The target is a carrier domain-containing protein.

Target sequence: MSTLSNAANDPIRDYIVQEFLAGEDAEDLTDDFDLIESTVVNSLGLVRLISWISDTYGIPVDDIPLEPAAYRTLADIRDFVGRAAPAVA

Starting minibinder sequence: SPEKSSKELAKILEEHYEEVMEEVRKNKIPDKEEVIEEFREKIKKIVSEEEVKILIKLIKILLWFLFN

Computed backbone of the complex, before any changes:
């Protein structure tokens, strides 16, 4: 794989495709796609996503935002993870 | 620090989620704080105090969807 700057090395997008889209990779799933309004991620789905983020990136759940709006899009999720992950600090 | 991973705690929430939703559906007045306290009483028997705090945080996210 010579093009790693695309979605090929994007664990958050990969998780959402696998867990919420039944493995169907959709070109419409852009970084600005509203995961919540579209119901791709529902309330229980958000709990699962947050838990996966916490375990995967070593972020204590206590440090994770309570507001679902922080997880509305892929861009939002990546911004939060990039700021909170211990490897960034 | 919690002994259970965040994934394990989320599974505990999922196991009790239907009980919480059943209480809401029975037309009990939906009071966020009352739902949270009922959930707390159930989970404090099976997880540590620190894990209770985490689970309360997670259920608040679920309730945000239901009441907003």
């Amino acid at each position: 794989m010579s093009t790693l700057s695309n979605a090929a090395n994007d664990p958050i997008r990969d998780y959402i495709v696998q867990e919420f889209l039944a493995g169907e990779d959709a070109e419409d799933l852009t970084d600005d796609f509203d995961l919540i309004e579209s119901t791709v991620v529902n309330s229980l789905g958000l709990v699962r996503l947050i838990s996966w983020i916490s375990d995967t990136y070593g972020i204590p759940v206590d440090d994770i935002p309570l507001e679902p709006a922080a997880y509305r899009t892929l861009a939002d999720i990546r911004d939060f993870v990039g700021r909170a992950a211990p490897a960034v600090a | 620090s919690p002994e259970k991973s965040s994934k394990e705690l989320a599974k505990i929430l999922e196991e009790h989620y239907e009980e919480v939703m059943e209480e809401v559906r029975k037309n009990k007045i939906p009071d966020k704080e009352e739902v949270i306290e009922e959930f707390r009483e159930k989970i404090k028997k099976i997880v540590s105090e620190e894990e209770v705090k985490i689970l309360i945080k997670l259920i608040k996210i679920l309730l945000w969807f239901l009441f907003n």

All structures and binding outcomes below were predicted by computer, and none was measured.

## Mutant 1: Y17F

Y17F removed the hydroxyl from Tyr17, which lay in the binder's first helix against the target's Leu44. The mutant ranked about level with the parent sequence and was not kept. Phe17 held no lasting contact with the target, so the Leu44 contact probably contributed little.

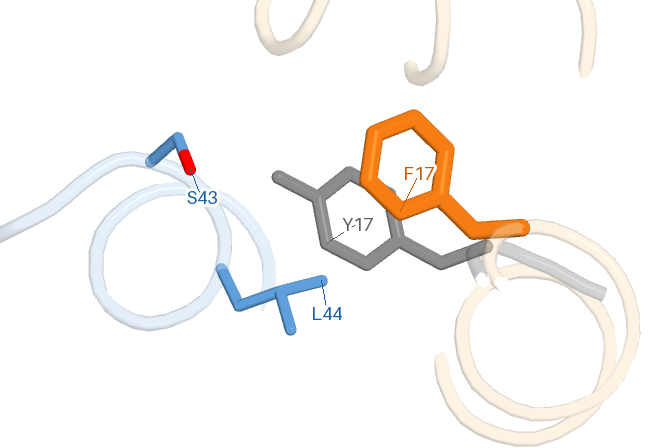
Y17F near target Ser43 and Leu44, with the old side chain in gray, the new one in orange and the target's residues in blue. Only one of the repeated predictions is pictured each time, with dashes for its possible hydrogen bonds; the text counts only contacts that most of the models share.

## Mutant 2: E14Q, K57R, L62I

In helix 1, Glu14 formed a salt bridge with target Arg48. In helix 3, Lys57 touched target Val61, Asp62 and Leu66 and hydrogen-bonded to the Asp62 backbone, while Leu62 covered target Ser43, Leu44 and Val47.

Together, E14Q, K57R and L62I came out behind in the prediction. The model could not place the binder reliably, which left no new contacts to read. The lost charge, the larger cationic group or the shifted side-chain branch could each have been responsible.

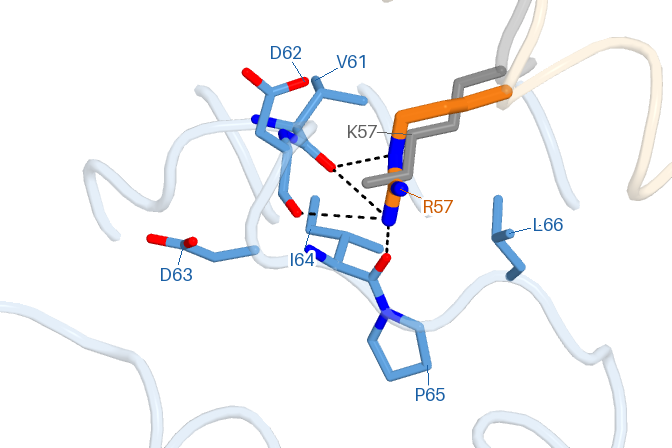
K57R beside the target stretch from Val61 to Leu66.

## Mutant 3: A10Y

A10Y put a large aromatic ring in helix 1, where Ala10 only grazed target Val47 and Ser51. The calculation disfavored it and gave no dependable binding geometry. A lightly touching alanine does not always mark spare room, and tyrosine may have been too big for this gap.

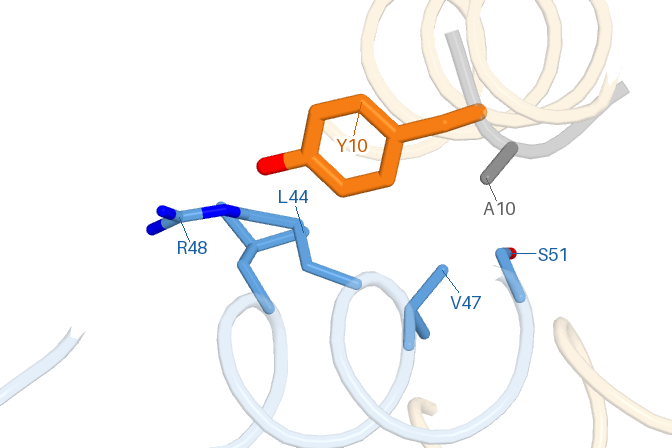
A10Y with target Leu44, Val47, Arg48 and Ser51.

## Mutant 4: I61T

Ile61 in helix 3 sat against a hydrophobic patch formed by target Leu46, Ile50 and Leu66. Changing it to threonine brought a large predicted loss, and the binder's position became uncertain. Threonine keeps the beta branch but adds a hydroxyl, which is probably costly to bury among nonpolar side chains.

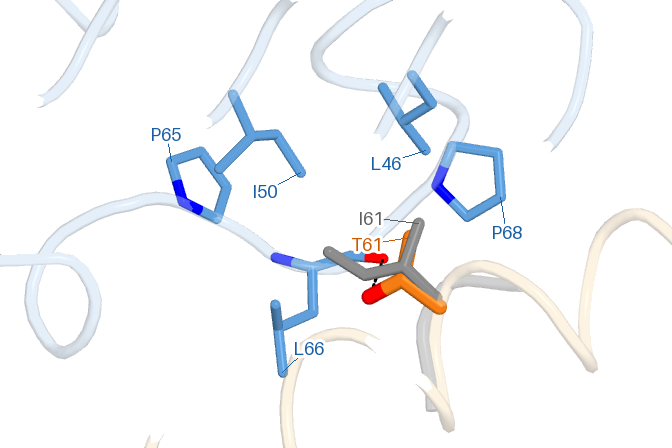
I61T facing target Leu46, Ile50 and Leu66.

## Mutant 5: I54V, K57A, L62F

These substitutions all fell in helix 3. I54V shortened a residue resting on target Val61, K57A removed the side chain reaching target Val61, Asp62 and Leu66, and L62F enlarged the one over target Ser43, Leu44 and Val47.

The mutant ranked far lower, with no trustworthy model of the complex. Thinner packing along the target's loop and extra bulk against its helix could both have hurt, but the effects could not be separated.

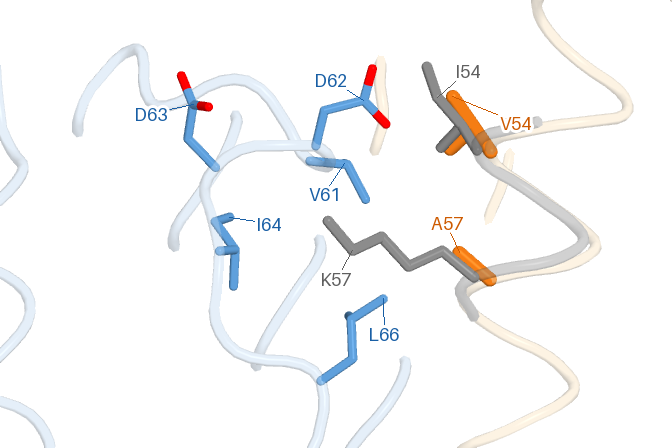
K57A and I54V near target Val61, Asp62 and Leu66.

## Mutant 6: L58E

L58E introduced an acid in helix 3, where Leu58 leaned on target Val47. It underperformed in silico, and no clear docking arrangement emerged. The likely problem was drawing a carboxylate out of water onto a hydrophobic surface.

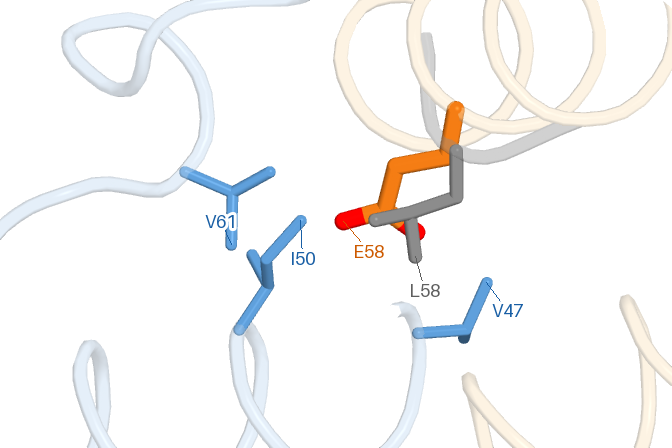
L58E laid onto the parent sequence's pose, with target Val47, Ile50 and Val61.

## Mutant 7: F65W

Near the end of helix 3, Phe65 touched target Ile36, Ser43, Leu46 and Pro68. F65W left the ranking essentially unchanged, so phenylalanine stayed.

Trp65 kept target Ile36, Leu46 and Pro68 but not Ser43. Binder Glu14 and Tyr17 also stopped packing against target Arg48 and Leu44, respectively. The site seemed to accept either ring without rewarding the larger one.

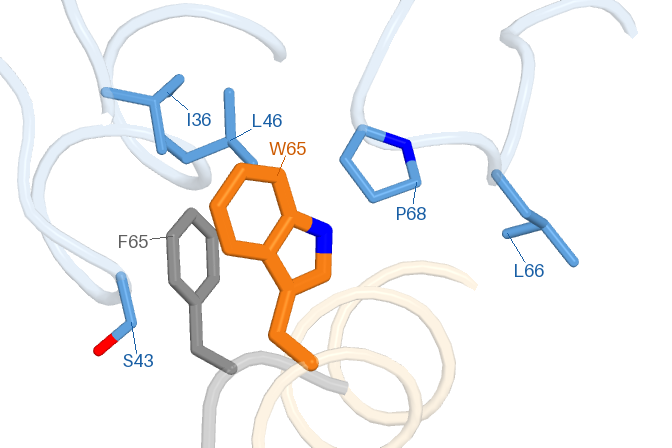
F65W among target Ile36, Ser43, Leu46 and Pro68.

## Mutant 8: S5R, Y17M, I61F

S5R changed a loop serine that just brushed target Asp55, Y17M replaced the ring on target Leu44, and I61F altered the residue facing target Leu46, Ile50 and Leu66.

This combination was strongly disfavored by the calculation, and its contacts could not be assigned with confidence. Crowding by the rigid Phe61 ring is a plausible cause, although the other substitutions may have shared the blame.

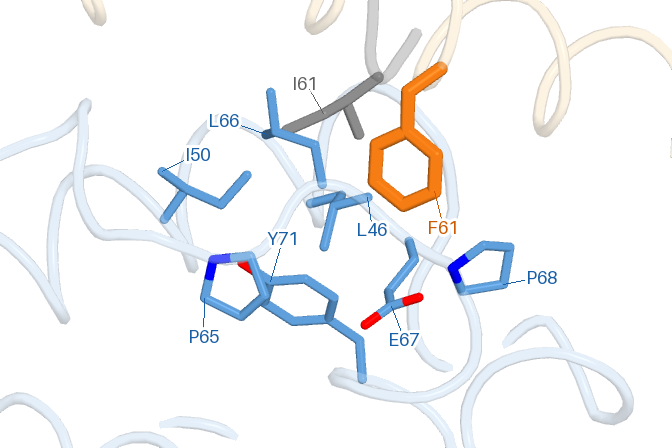
I61F with target Leu46, Ile50, Leu66 and Tyr71.

## Mutant 9: I61W

I61W, made alone, offered tryptophan to the patch that Ile61 occupied between target Leu46, Ile50 and Leu66. The mutant ranked lower than the parent sequence and lacked a convincing bound structure. The indole was presumably too bulky to let helix 3 seat properly.

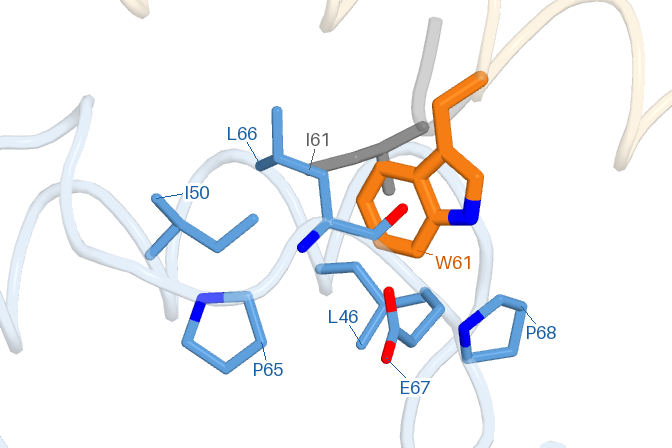
I61W beside target Leu46, Ile50, Leu66 and Pro68.

## Mutant 10: I61V

I61V trimmed one carbon from the same isoleucine on target Leu46, Ile50 and Leu66. It came out ahead in the prediction and became the parent sequence.

The binder's Val61 kept those partners and added target Val47. Elsewhere, Glu14 and Tyr17 lost their packing against target Arg48 and Leu44, and Lys57 lost its hydrogen bond to the target's Asp62 backbone. A smaller nonpolar side chain may have let the helix settle more comfortably. Threonine has nearly the same shape and fared far worse than isoleucine, which suggests that polarity mattered as well as size.

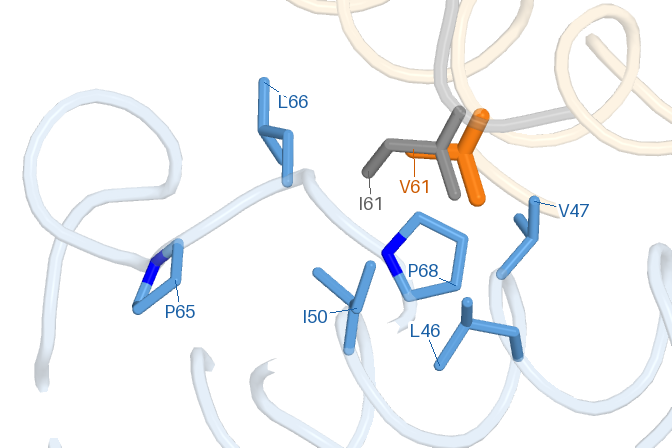
I61V against target Leu46, Val47, Ile50 and Leu66.

## Mutant 11: L13Y, E14D, W64F

Leu13 rested on target Val47, Glu14 now touched target Leu44 while still pairing with Arg48, and Trp64 lay against target Pro68. Making L13Y, E14D and W64F together produced a large predicted loss.

The model found no reliable placement for this binder. Extra bulk at 13, a shorter reach at 14 and less ring surface over the proline were all possible causes.

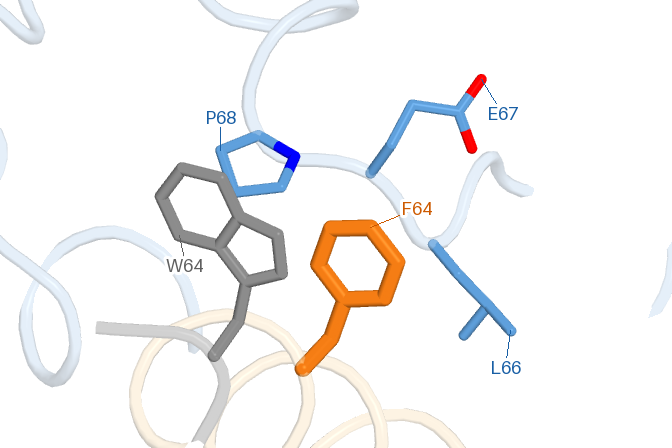
W64F near target Leu66, Glu67 and Pro68.

## Mutant 12: S6Y

Ser6, at the start of helix 1, touched target Ser51, hydrogen-bonded to Ser54, and used its backbone to bond to Ser51 and Asp55. With S6Y, the design fell behind the parent sequence in the prediction.

Tyr6 spread across target Ser51, Ser54, Asp55 and Val61 and kept the backbone bond to Asp55, but the bonds to Ser51 and Ser54 disappeared. In this background, the added packing apparently did not repay the lost polar contacts.

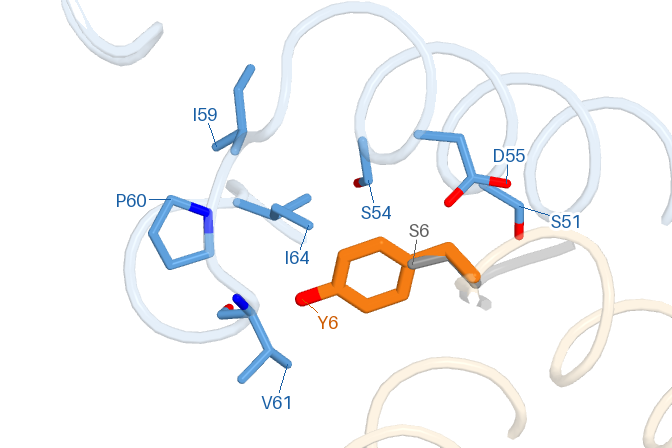
S6Y with target Ser51, Ser54, Asp55 and Val61.

## Mutant 13: I56V

I56V shortened Ile56, a helix 3 residue with no persistent target contact. The calculation showed no real preference, and the substitution was left out. Val56 did not engage the target either, consistent with a mild change outside the interface.

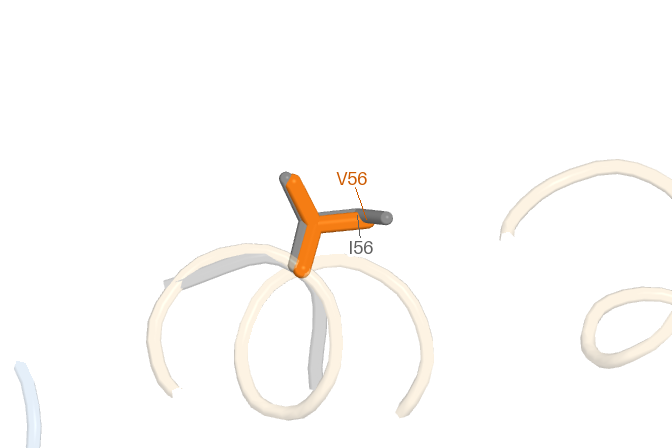
I56V, with no target residue close enough to draw.

## Mutant 14: K7Q

Lys7 in helix 1 engaged the target only through a backbone hydrogen bond to Asp55. K7Q outperformed the parent sequence in silico and was carried forward alongside I61V.

Gln7 retained that bond, added a side-chain hydrogen bond to Asp55, and nestled against target Ser51, Trp52 and Asp55. Binder Ser6 gave up its backbone bond to target Ser51. Lysine might look like the natural partner for an aspartate, but the shorter, neutral amide seemed to fit this surface better.

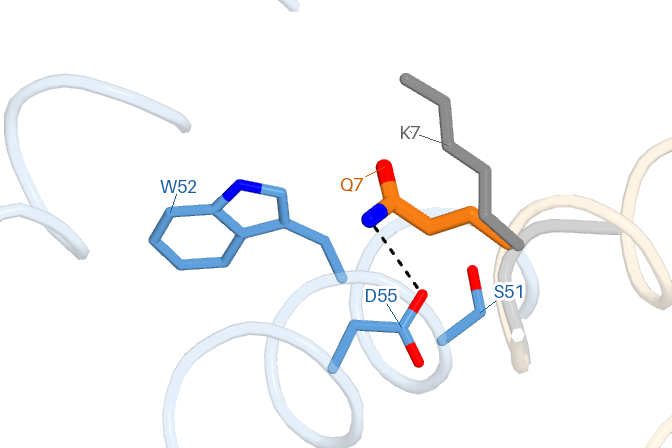
K7Q next to target Ser51, Trp52 and Asp55.

## Mutant 15: L62F

In the current parent sequence, Leu62 contacted target Ser43 and Leu44. L62F, this time on its own, ranked lower. Phe62 touched the same residues, so the contacts did not explain the drop.

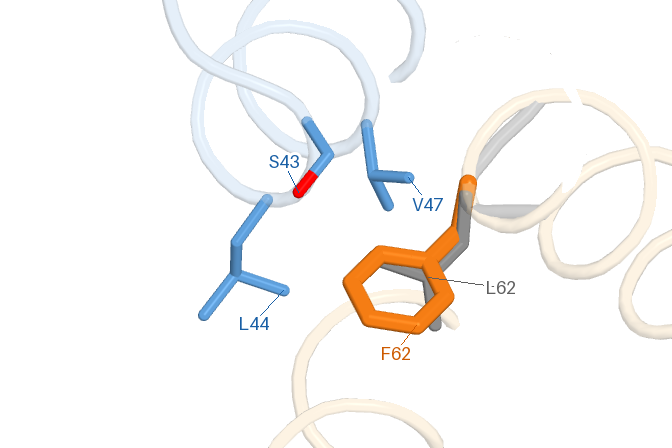
L62F over target Ser43, Leu44 and Val47.

## Mutant 16: L62H

L62H replaced the same leucine on target Ser43 and Leu44 with a polar ring. The result was a predicted loss.

His62 kept both partners and hydrogen-bonded to Ser43, and binder Ser6 regained its backbone bond to target Ser51. However, Leu13 and Leu58 both came away from target Val47. The new hydrogen bonds were probably worth less than that hydrophobic packing.

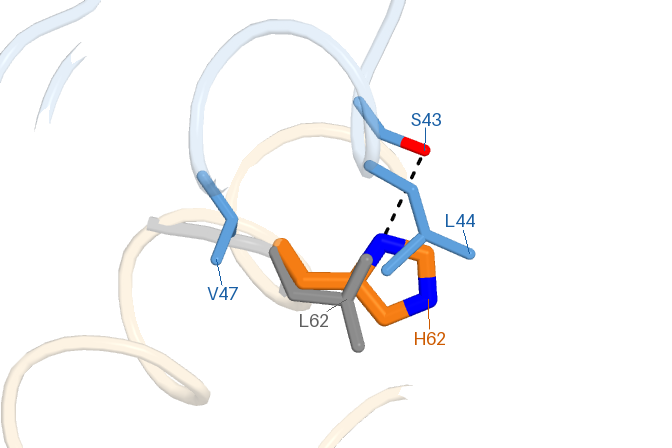
L62H beside target Ser43, Leu44 and Val47.

## Mutant 17: L58Y

L58Y placed an aromatic ring where Leu58 met target Val47. The calculation favored it, and it joined I61V and K7Q in the parent sequence.

Tyr58 held on to Val47 and extended to target Ser51 and Val61. Unlike the glutamate tried here, tyrosine offers a broad nonpolar face with an uncharged polar tip, which likely suited a surface of valines and serine.

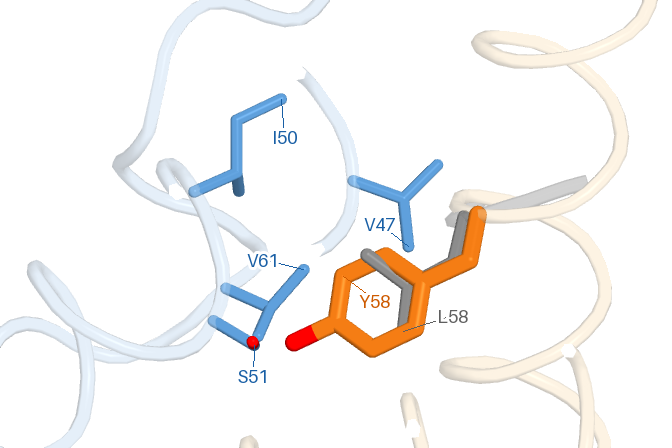
L58Y with target Val47, Ile50, Ser51 and Val61.

## Mutant 18: S6Y, K32E, R53 from K53R

S6Y returned, accompanied by K32E in helix 2 and K53R in helix 3. Ser6 now touched target Ser51 and hydrogen-bonded to Ser54 and Asp55, while neither lysine made a stable target contact. The mutant ranked higher, and all three substitutions were kept.

Tyr6 lay across target Ser51, Ser54, Asp55, Pro60 and Val61, kept the backbone bond to Asp55, and hydrogen-bonded to the backbone of target Val61. Arg53 formed a salt bridge with target Asp62, and Glu32 stayed clear of the interface. Binder Ser5 lost a hydrogen bond to target Asp55, and Tyr58 no longer reached target Val61.

S6Y alone had underperformed when it lacked the Pro60 contact and the bond to target Val61. Its new companions, or the intervening K7Q and L58Y, may have changed how it fitted. The gain could also have come from those companions themselves, so no single substitution can be credited.

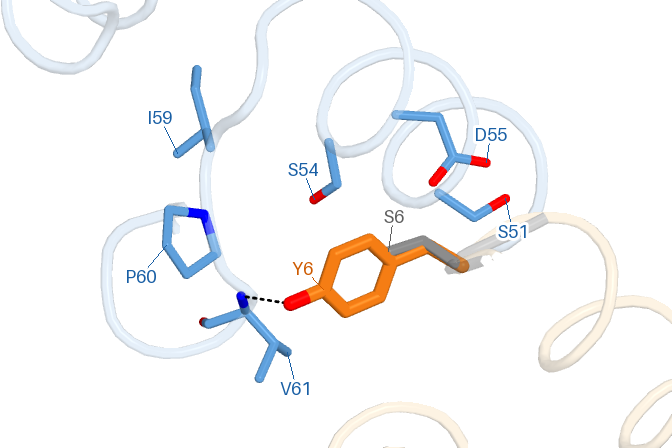
S6Y alongside target Ser51, Ser54, Asp55, Pro60 and Val61.

## What the predictions favored

Mutant 18 was the best design overall. Carrying S6Y, K7Q, K32E, K53R, L58Y and I61V, it ranked far above the start and had a confidently predicted interface.

Final sequence: SPEKSYQELAKILEEHYEEVMEEVRKNKIPDEEEVIEEFREKIKKIVSEEEVRILIKYIKVLLWFLFN

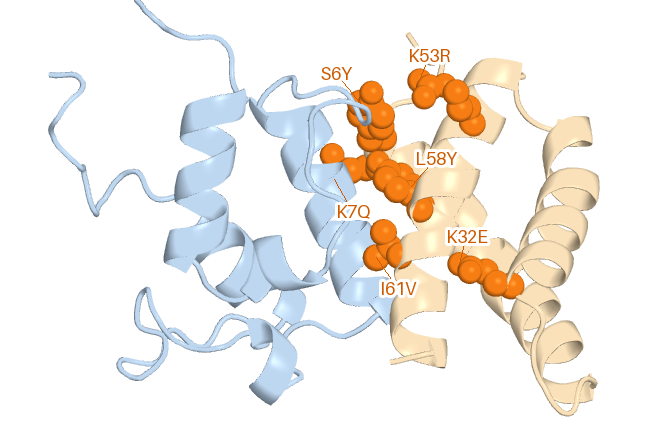
The final complex, with the target in pale blue, the binder in pale orange and the side chains that differ from the start as orange spheres.

The predictions favored a closely fitted hydrophobic core built on helix 3. Binder position 61 did best with a small nonpolar valine against target Leu46, Val47, Ile50 and Leu66, whereas position 58 had room for tyrosine over target Val47 and Ser51. Leucine was preferred at 62, on target Ser43 and Leu44. Aromatic rings at 64 and 65 covered target Pro68, with 65 accepting phenylalanine or tryptophan. From helix 1, Leu13 met target Val47, and Glu14 and Tyr17 met target Leu44.

Around that core, the calculation favored side chains that combined packing with polar contacts, most clearly glutamine at 7 against target Trp52 and Asp55. The best design also paired Arg53 and Lys57 with target Asp62, and set Ile54 and Tyr6 on target Val61, although Tyr6 was favored only in combination.

The predictions argued against a hydroxyl or a large ring at binder position 61, an acid at 58, phenylalanine or histidine at 62, and tyrosine in place of the small Ala10.